Client: The target is Killer protein from Alphaproteobacteria: MLLHSRIRHKGLKRLVAKGDQRGLNSGWVPRIKRILNALDVAVSPMELDMPGWRLHELKGERAGTFSVRVTGNWRVTFRWDDEGPYDVHLEDYHGS

The starting nanobody, numbered sequentially, is: EVQLVESGGGLVQAGESLRLSCAASGSLTGVRNVGWYRQPPGKQREGVAAILITGLIEYAESVKGRFAISKANAKNTVYLQMNSLRPEDTAVYYCKVLTRYAAYWGQGTQVTVSS

This is the structural model for those sequences.
Amino acid sequence: MLLHSRIRHKGLKRLVAKGDQRGLNSGWVPRIKRILNALDVAVSPMELDMPGWRLHELKGERAGTFSVRVTGNWRVTFRWDDEGPYDVHLEDYHGS
Amino acid sequence: EVQLVESGGGLVQAGESLRLSCAASGSLTGVRNVGWYRQPPGKQREGVAAILITGLIEYAESVKGRFAISKANAKNTVYLQMNSLRPEDTAVYYCKVLTRYAAYWGQGTQVTVSS
């Protein structure tokens, strides 16, 4: 279960807590909802290895953080502990 | 441990169809996801289609509308129906099953699409 208290990004938090999509690009909301729904039921990060989502673990100082693609360079990122996904964020990723 | 064996690959002409099958050695009921991946010549393996335990289905954009994934739990089999095949669909196709504990992969089946 993905609790809003485990979400960092305010727009994602509002979407999960209240169904309120203000603060999110409206064109991204269908994709974001699919990602959040998958996170809600997943028992491991590997379940988010879906075609086109480009699941991967970040490197270096961000090791332990996973990334899936929303669009362009925009990612939903999250960490994982015994209770499931946490530190769930939406960010513009400029990695290499 | 789940063993997976793909079948149904071969050589076909562009525009033709193939149906791939992936026979599992055990029950597919309750697995976390099932999927098909492919490795084109000289390229990295890429996801083609997957079904999550919730019933969510995702396709790679390049195959959407042409390919259909399905799972027959009664037969412990995953299928990939491939219609309107193109030369760029040429690859080794792999079946994948994800359980709570591990990912399992088949040995792959070659699909070659000539122009």
């Amino acid at each position: 279960m993905l609790l809003h208290s485990r979400i960092r990004h305010k727009g994602l938090k509002r979407l999960v807590a209240k169904g309120d999509q203000r603060g999110l690009n409206s064109g991204w909301v269908p994709r974001i909802k699919r990602i959040l729904n998958a996170l809600d039921v997943a028992v491991s990060p590997m379940e988010l290895d879906m075609p086109g989502w480009r699941l991967h673990e970040l490197k270096g100082e961000r090791a332990g953080t996973f990334s899936v693609r929303v669009t362009g360079n925009w990612r939903v990122t999250f960490r994982w502990d015994d209770e499931g996904p946490y530190d769930v964020h939406l960010e513009d990723y400029h990695g290499s | 441990e789940v063993q997976l064996v793909e079948s149904g690959g071969g050589l076909v002409q562009a525009g033709e169809s193939l149906r791939l099958s992936c026979a599992a050695s055990g029950s597919l009921t309750g697995v976390r996801n099932v999927g098909w991946y492919r490795q084109p010549p000289g390229k990295q393996r890429e996801g083609v289609a997957a079904i999550l335990i919730t019933g969510l289905i995702e396709y790679a954009e390049s195959v959407k509308g042409r390919f259909a994934i399905s799972k027959a739990n009664a037969k412990n089999t995953v299928y990939l129906q491939m219609n309107s095949l193109r030369p760029e669909d040429t690859a080794v196709y792999y079946c994948k099953v994800l359980t709570r504990y591990a990912a399992y992969w088949g040995q792959g089946t070659q699909v070659t699409v000539s122009s």

Consultant: The structures and all effects on binding described here come from computation, not experiment.

Client: What does G30D in CDR1 do?

Consultant: Predicted binding is essentially unchanged. Neither glycine nor aspartate makes a lasting contact with the target here, so the starting design remains the reference.

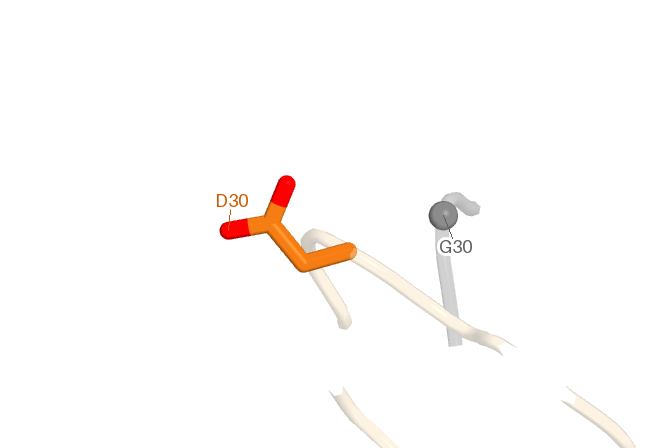
G30D, with no target residue near enough to draw; close-ups show old side chains in gray, new ones in orange and target residues in blue. These views use one predicted model apiece and draw its polar contacts as dashes; the text follows the consensus of the predictions, so the two can differ.

Client: And R32E/R100K?

Consultant: Predicted affinity falls sharply, and the model cannot place this candidate reliably. In the reference, R32 in CDR1 forms a salt bridge with target E47, hydrogen-bonds to the backbone of target V41 and lies against target V43 and E47. R100 in CDR3 also touches that valine. Glutamate at 32 would face a like charge, a plausible cause, though the substitutions are not separated.

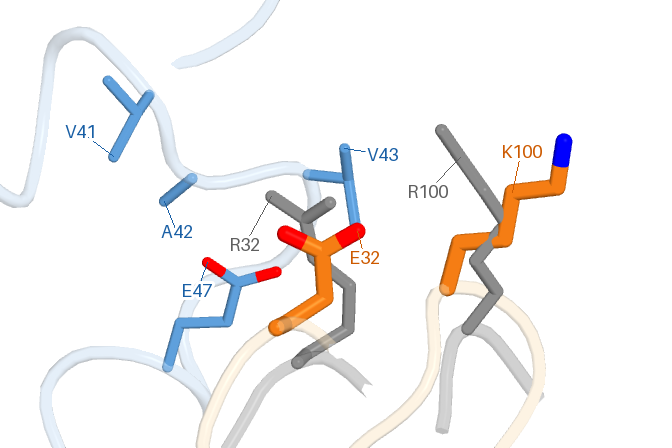
R32E/R100K, with target V41, V43 and E47.

Client: How about R32F/E58T?

Consultant: It is expected to hurt badly, and no dependable binding mode emerges. E58 in CDR2 normally pairs with target R34 and rests against target M50 and W53. Neither new side chain is charged, so the salt bridges from both positions would be lost.

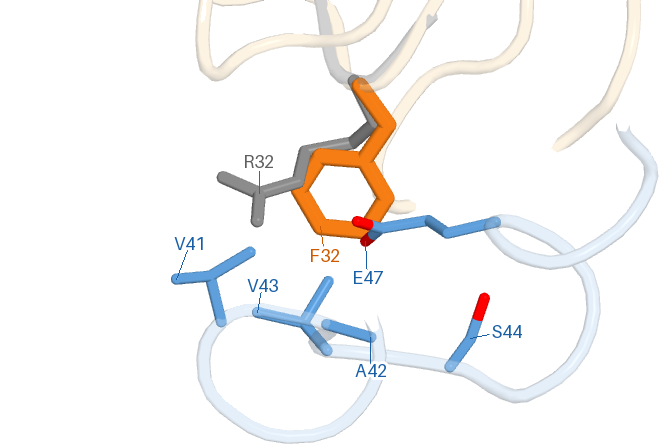
R32F overlaid on the reference pose, near target V41, V43 and E47.

Client: What about R32F/A50F?

Consultant: This candidate is far less likely to bind, by the model, and its placement is uncertain. A50 in CDR2 fits against target M50 and P51, where a phenyl ring may be too bulky. With R32 also gone, I cannot assign the blame.

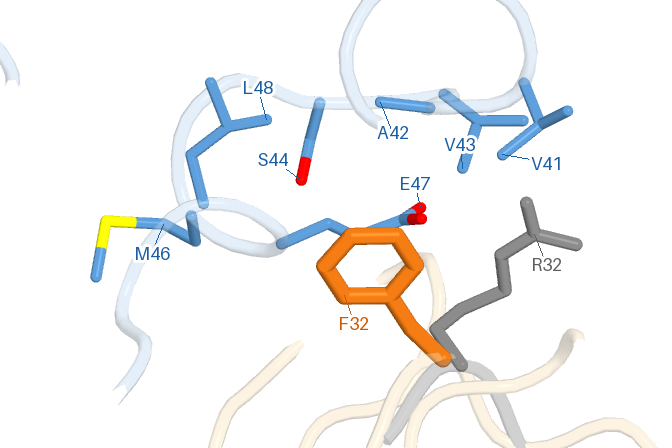
R32F overlaid on the reference pose, beside target V41, V43, M46 and E47.

Client: What happens with V34M/E58D?

Consultant: Predicted binding is improved, and this becomes the reference. Binder position 34, in CDR1, makes no steady contact as either residue. The shorter D58 gives up glutamate's packing but forms salt bridges with target R31 and R34 and a hydrogen bond to target W53. Binder N33 gains hydrogen bonds to the backbone of target E47 and D49, while framework Y37 loses its bond to that D49 backbone.

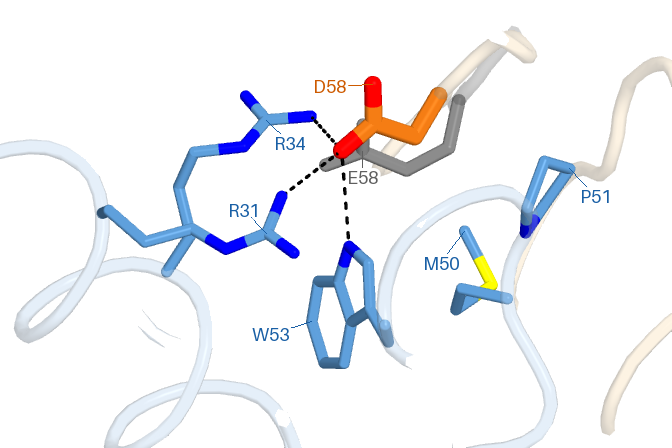
E58D among target R31, R34, M50 and W53.

Client: And D58E alone, keeping M34?

Consultant: Predicted affinity drops steeply. Glutamate regains its packing but loses the salt bridge to target R31 and the hydrogen bond to target W53. The backbone of target D49 also switches partners, from binder N33 back to Y37. This suggests aspartate matters to the previous gain, so D58 stays.

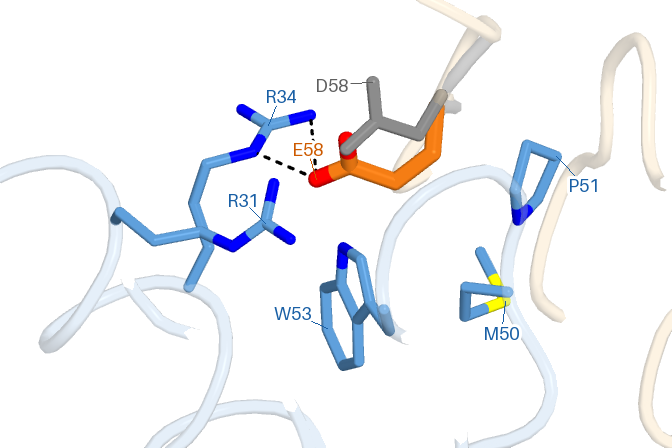
D58E, with target R31, R34, M50 and W53.

Client: What does R32A/K96L do?

Consultant: It is predicted to be severely damaging, with no trustworthy pose. K96 in CDR3 normally pairs with target D49, as R32 does with target E47. Removing both positive charges probably leaves this acidic patch poorly matched.

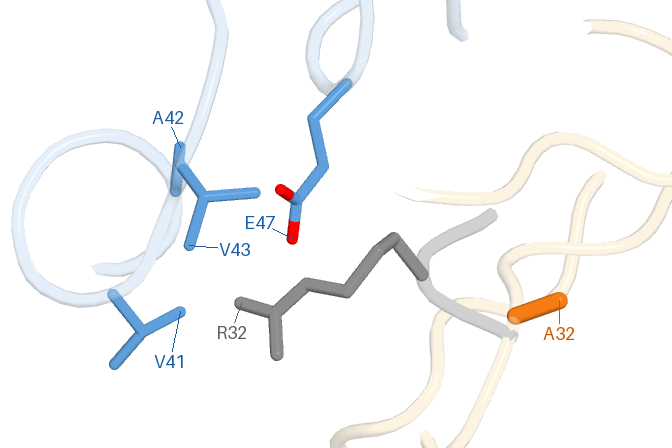
R32A overlaid on the reference pose, near target V41, V43 and E47.

Client: How does L56M in CDR2 fare?

Consultant: It is expected to help, and joins the reference. Leucine here contacts only target R34, whereas methionine also reaches target W53. A longer, flexible, nonpolar chain plausibly fits better between the arginine's stalk and the aromatic ring.

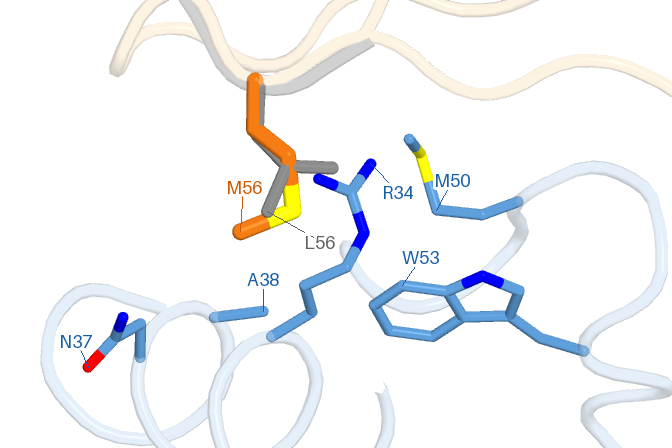
L56M beside target R34 and W53.

Client: And L52K/M56W/D58N/R100F?

Consultant: Predicted binding is greatly reduced, and the model finds no convincing arrangement. L52 in CDR2 normally touches target M50, a nonpolar setting that may not suit lysine. Tryptophan adds bulk at 56, asparagine removes the charge facing target R31 and R34, and phenylalanine replaces the arginine beside target V43. Any of these could contribute.

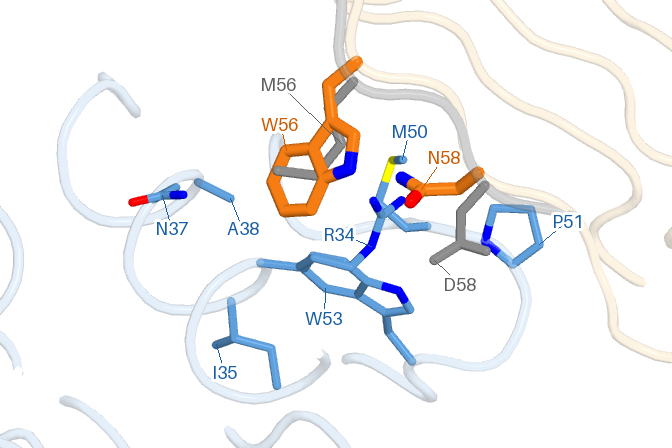
D58N and M56W overlaid on the reference pose, near target R34, M50 and W53.

Client: What about N33D/L52Y/M56I/R100Q?

Consultant: By the model, it is much less likely to bind, and its position on the target is unresolved. Aspartate at 33 would put negative charge near target E47 and D49, while tyrosine and branched isoleucine would reshape CDR2's packing surface. No individual cause can be singled out.

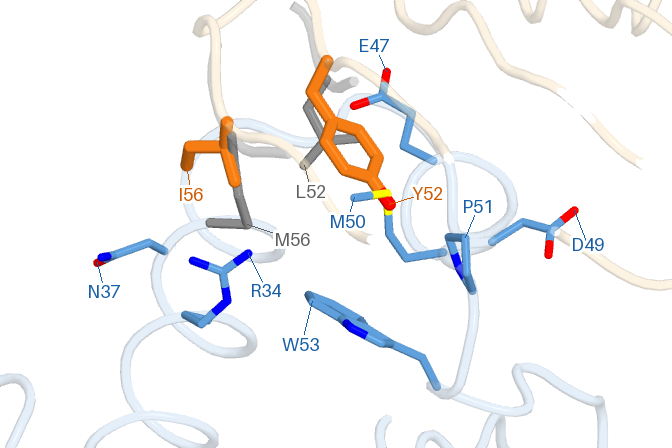
L52Y and M56I overlaid on the reference pose, near target R34, E47, M50 and W53.

Client: What does D58E do with M56 present?

Consultant: Predicted affinity falls. Glutamate keeps the bonds to target R34 and W53 and packs against target M50, P51 and W53, while binder L52 picks up target A38. However, the salt bridge to target R31 and binder N33's bond to the backbone of target D49 disappear again, apparently outweighing the added packing. The reference keeps D58.

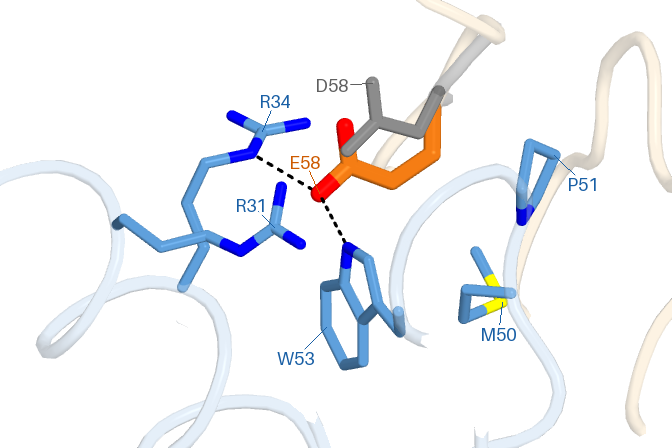
D58E among target R31, R34, P51 and W53.

Client: And N33L in CDR1?

Consultant: It is predicted to be tolerated, with no clear gain, so it is not adopted. Leucine trades asparagine's hydrogen bonds to the target backbone for packing against target E47. Binder Y37 shifts its bond from the side chain of target D49 to the backbone, and binder D58 loses target R31. The gains and losses seem to balance.

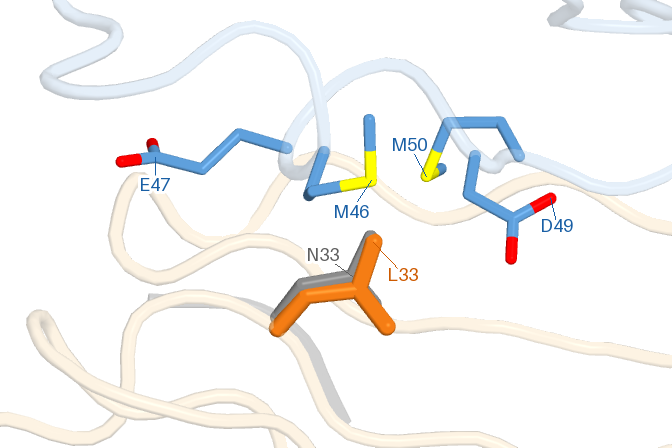
N33L beside target E47 and D49.

Client: How about M56D?

Consultant: That is expected to hurt considerably. Methionine's packing against target R34 and W53 is lost, and aspartate only grazes target R34 and N37. The backbone of target D49 again passes from binder N33 to Y37. Even beside an arginine, this position seems to need nonpolar reach more than negative charge.

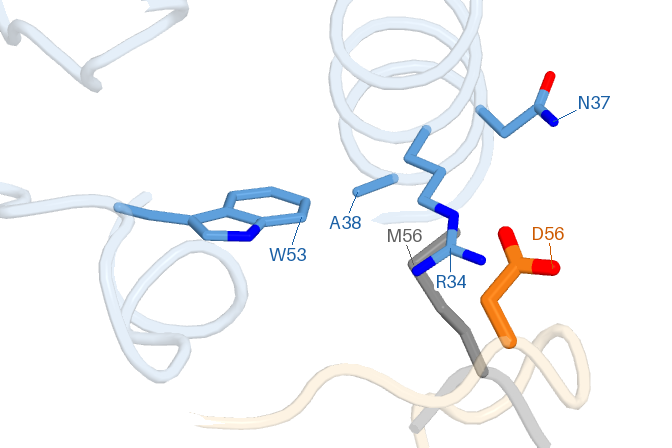
M56D, with target R34, N37 and W53.

Client: What happens with L98W in CDR3?

Consultant: Predicted binding is sharply reduced, with no well-defined complex. Leucine sits against target M46 and E47, and I infer that the much larger indole ring does not fit there.

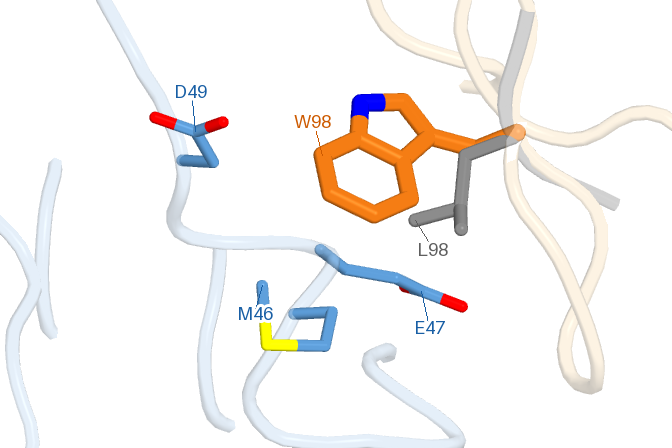
L98W overlaid on the reference pose, near target M46, E47 and D49.

Client: And N33L/M34V/D58E/A103E?

Consultant: The combination is predicted to be advantageous, and becomes the reference. L33 rests against target E47, V34 stays out of contact, and E58 pairs with target R34 while covering target M50, P51 and W53. Binder L52 adds contacts with target A38 and E47, and binder Y37 moves its bond to the backbone of target D49.

Broader packing may help, but the contacts do not fully explain the result. N33L alone is neutral in the predictions, D58E alone is damaging, and E103 in CDR3 brings a like charge near target D49 where alanine made no contact. The credit belongs to the set.

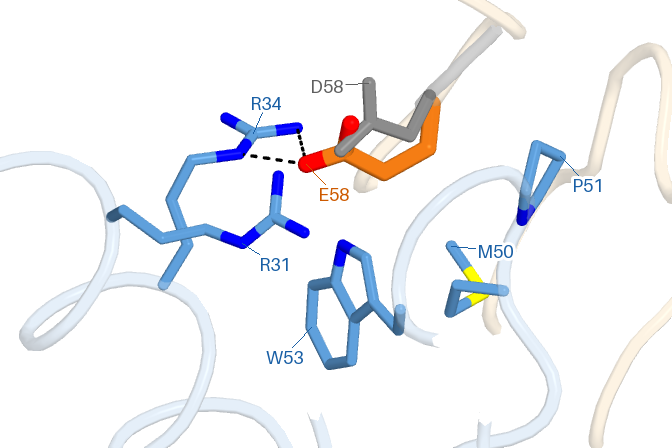
D58E, shown with target R34, M50, P51 and W53.

Client: What does R32K do?

Consultant: Predicted affinity falls a long way. Lysine still lies against target V43 and E47, but loses the salt bridge and the hydrogen bond to the backbone of target V41. Binder L52 also loses target E47. Positive charge alone seems insufficient without arginine's reach and branched hydrogen-bonding tip.

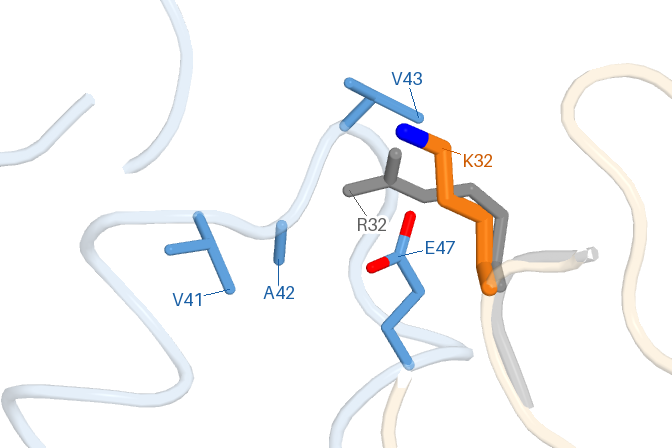
R32K near target V41, V43 and E47.

Client: And R32Q?

Consultant: It is predicted to be highly damaging. Glutamine preserves the packing against target V43 and E47, but is shorter and neutral, and makes neither of arginine's polar contacts. R32 stays.

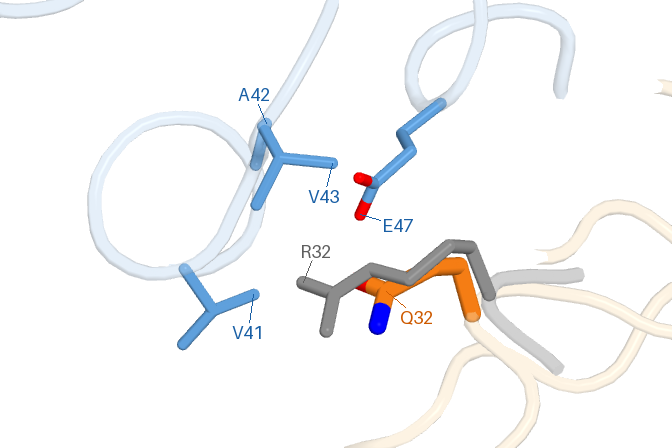
R32Q near target V41, V43 and E47.

Client: Which design is best overall?

Consultant: The one carrying N33L/L56M/A103E relative to the start, with V34 and E58 restored. Its predicted binding is greatly improved, and its interface is modelled with confidence: EVQLVESGGGLVQAGESLRLSCAASGSLTGVRLVGWYRQPPGKQREGVAAILITGMIEYAESVKGRFAISKANAKNTVYLQMNSLRPEDTAVYYCKVLTRYAEYWGQGTQVTVSS

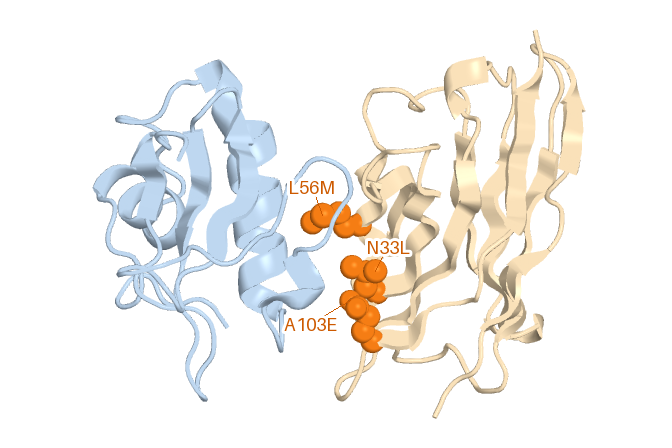
The final complex, with the target pale blue, the binder pale orange and side chains that differ from the start as orange spheres.

Client: What does this target want from a binder?

Consultant: The predictions favor arginine at 32, linking target E47 to the backbone of target V41. Beside target D49, the best design retains K96 and Y37, though neither is varied alone.

They also favor nonpolar packing: methionine at 56 against target R34 and W53, and leucine at 98 against target M46 and E47. A50 and L52 cover target M50, and T54 touches target V41, but their individual importance is unresolved.

Position 58 appears to want an acid facing target R34. Aspartate is preferred alongside binder N33 and M34, while glutamate features in the best combination, so this choice should be judged in context.

The predictions argue against replacing R32, even with lysine, and against aspartate at 56 or tryptophan at 98.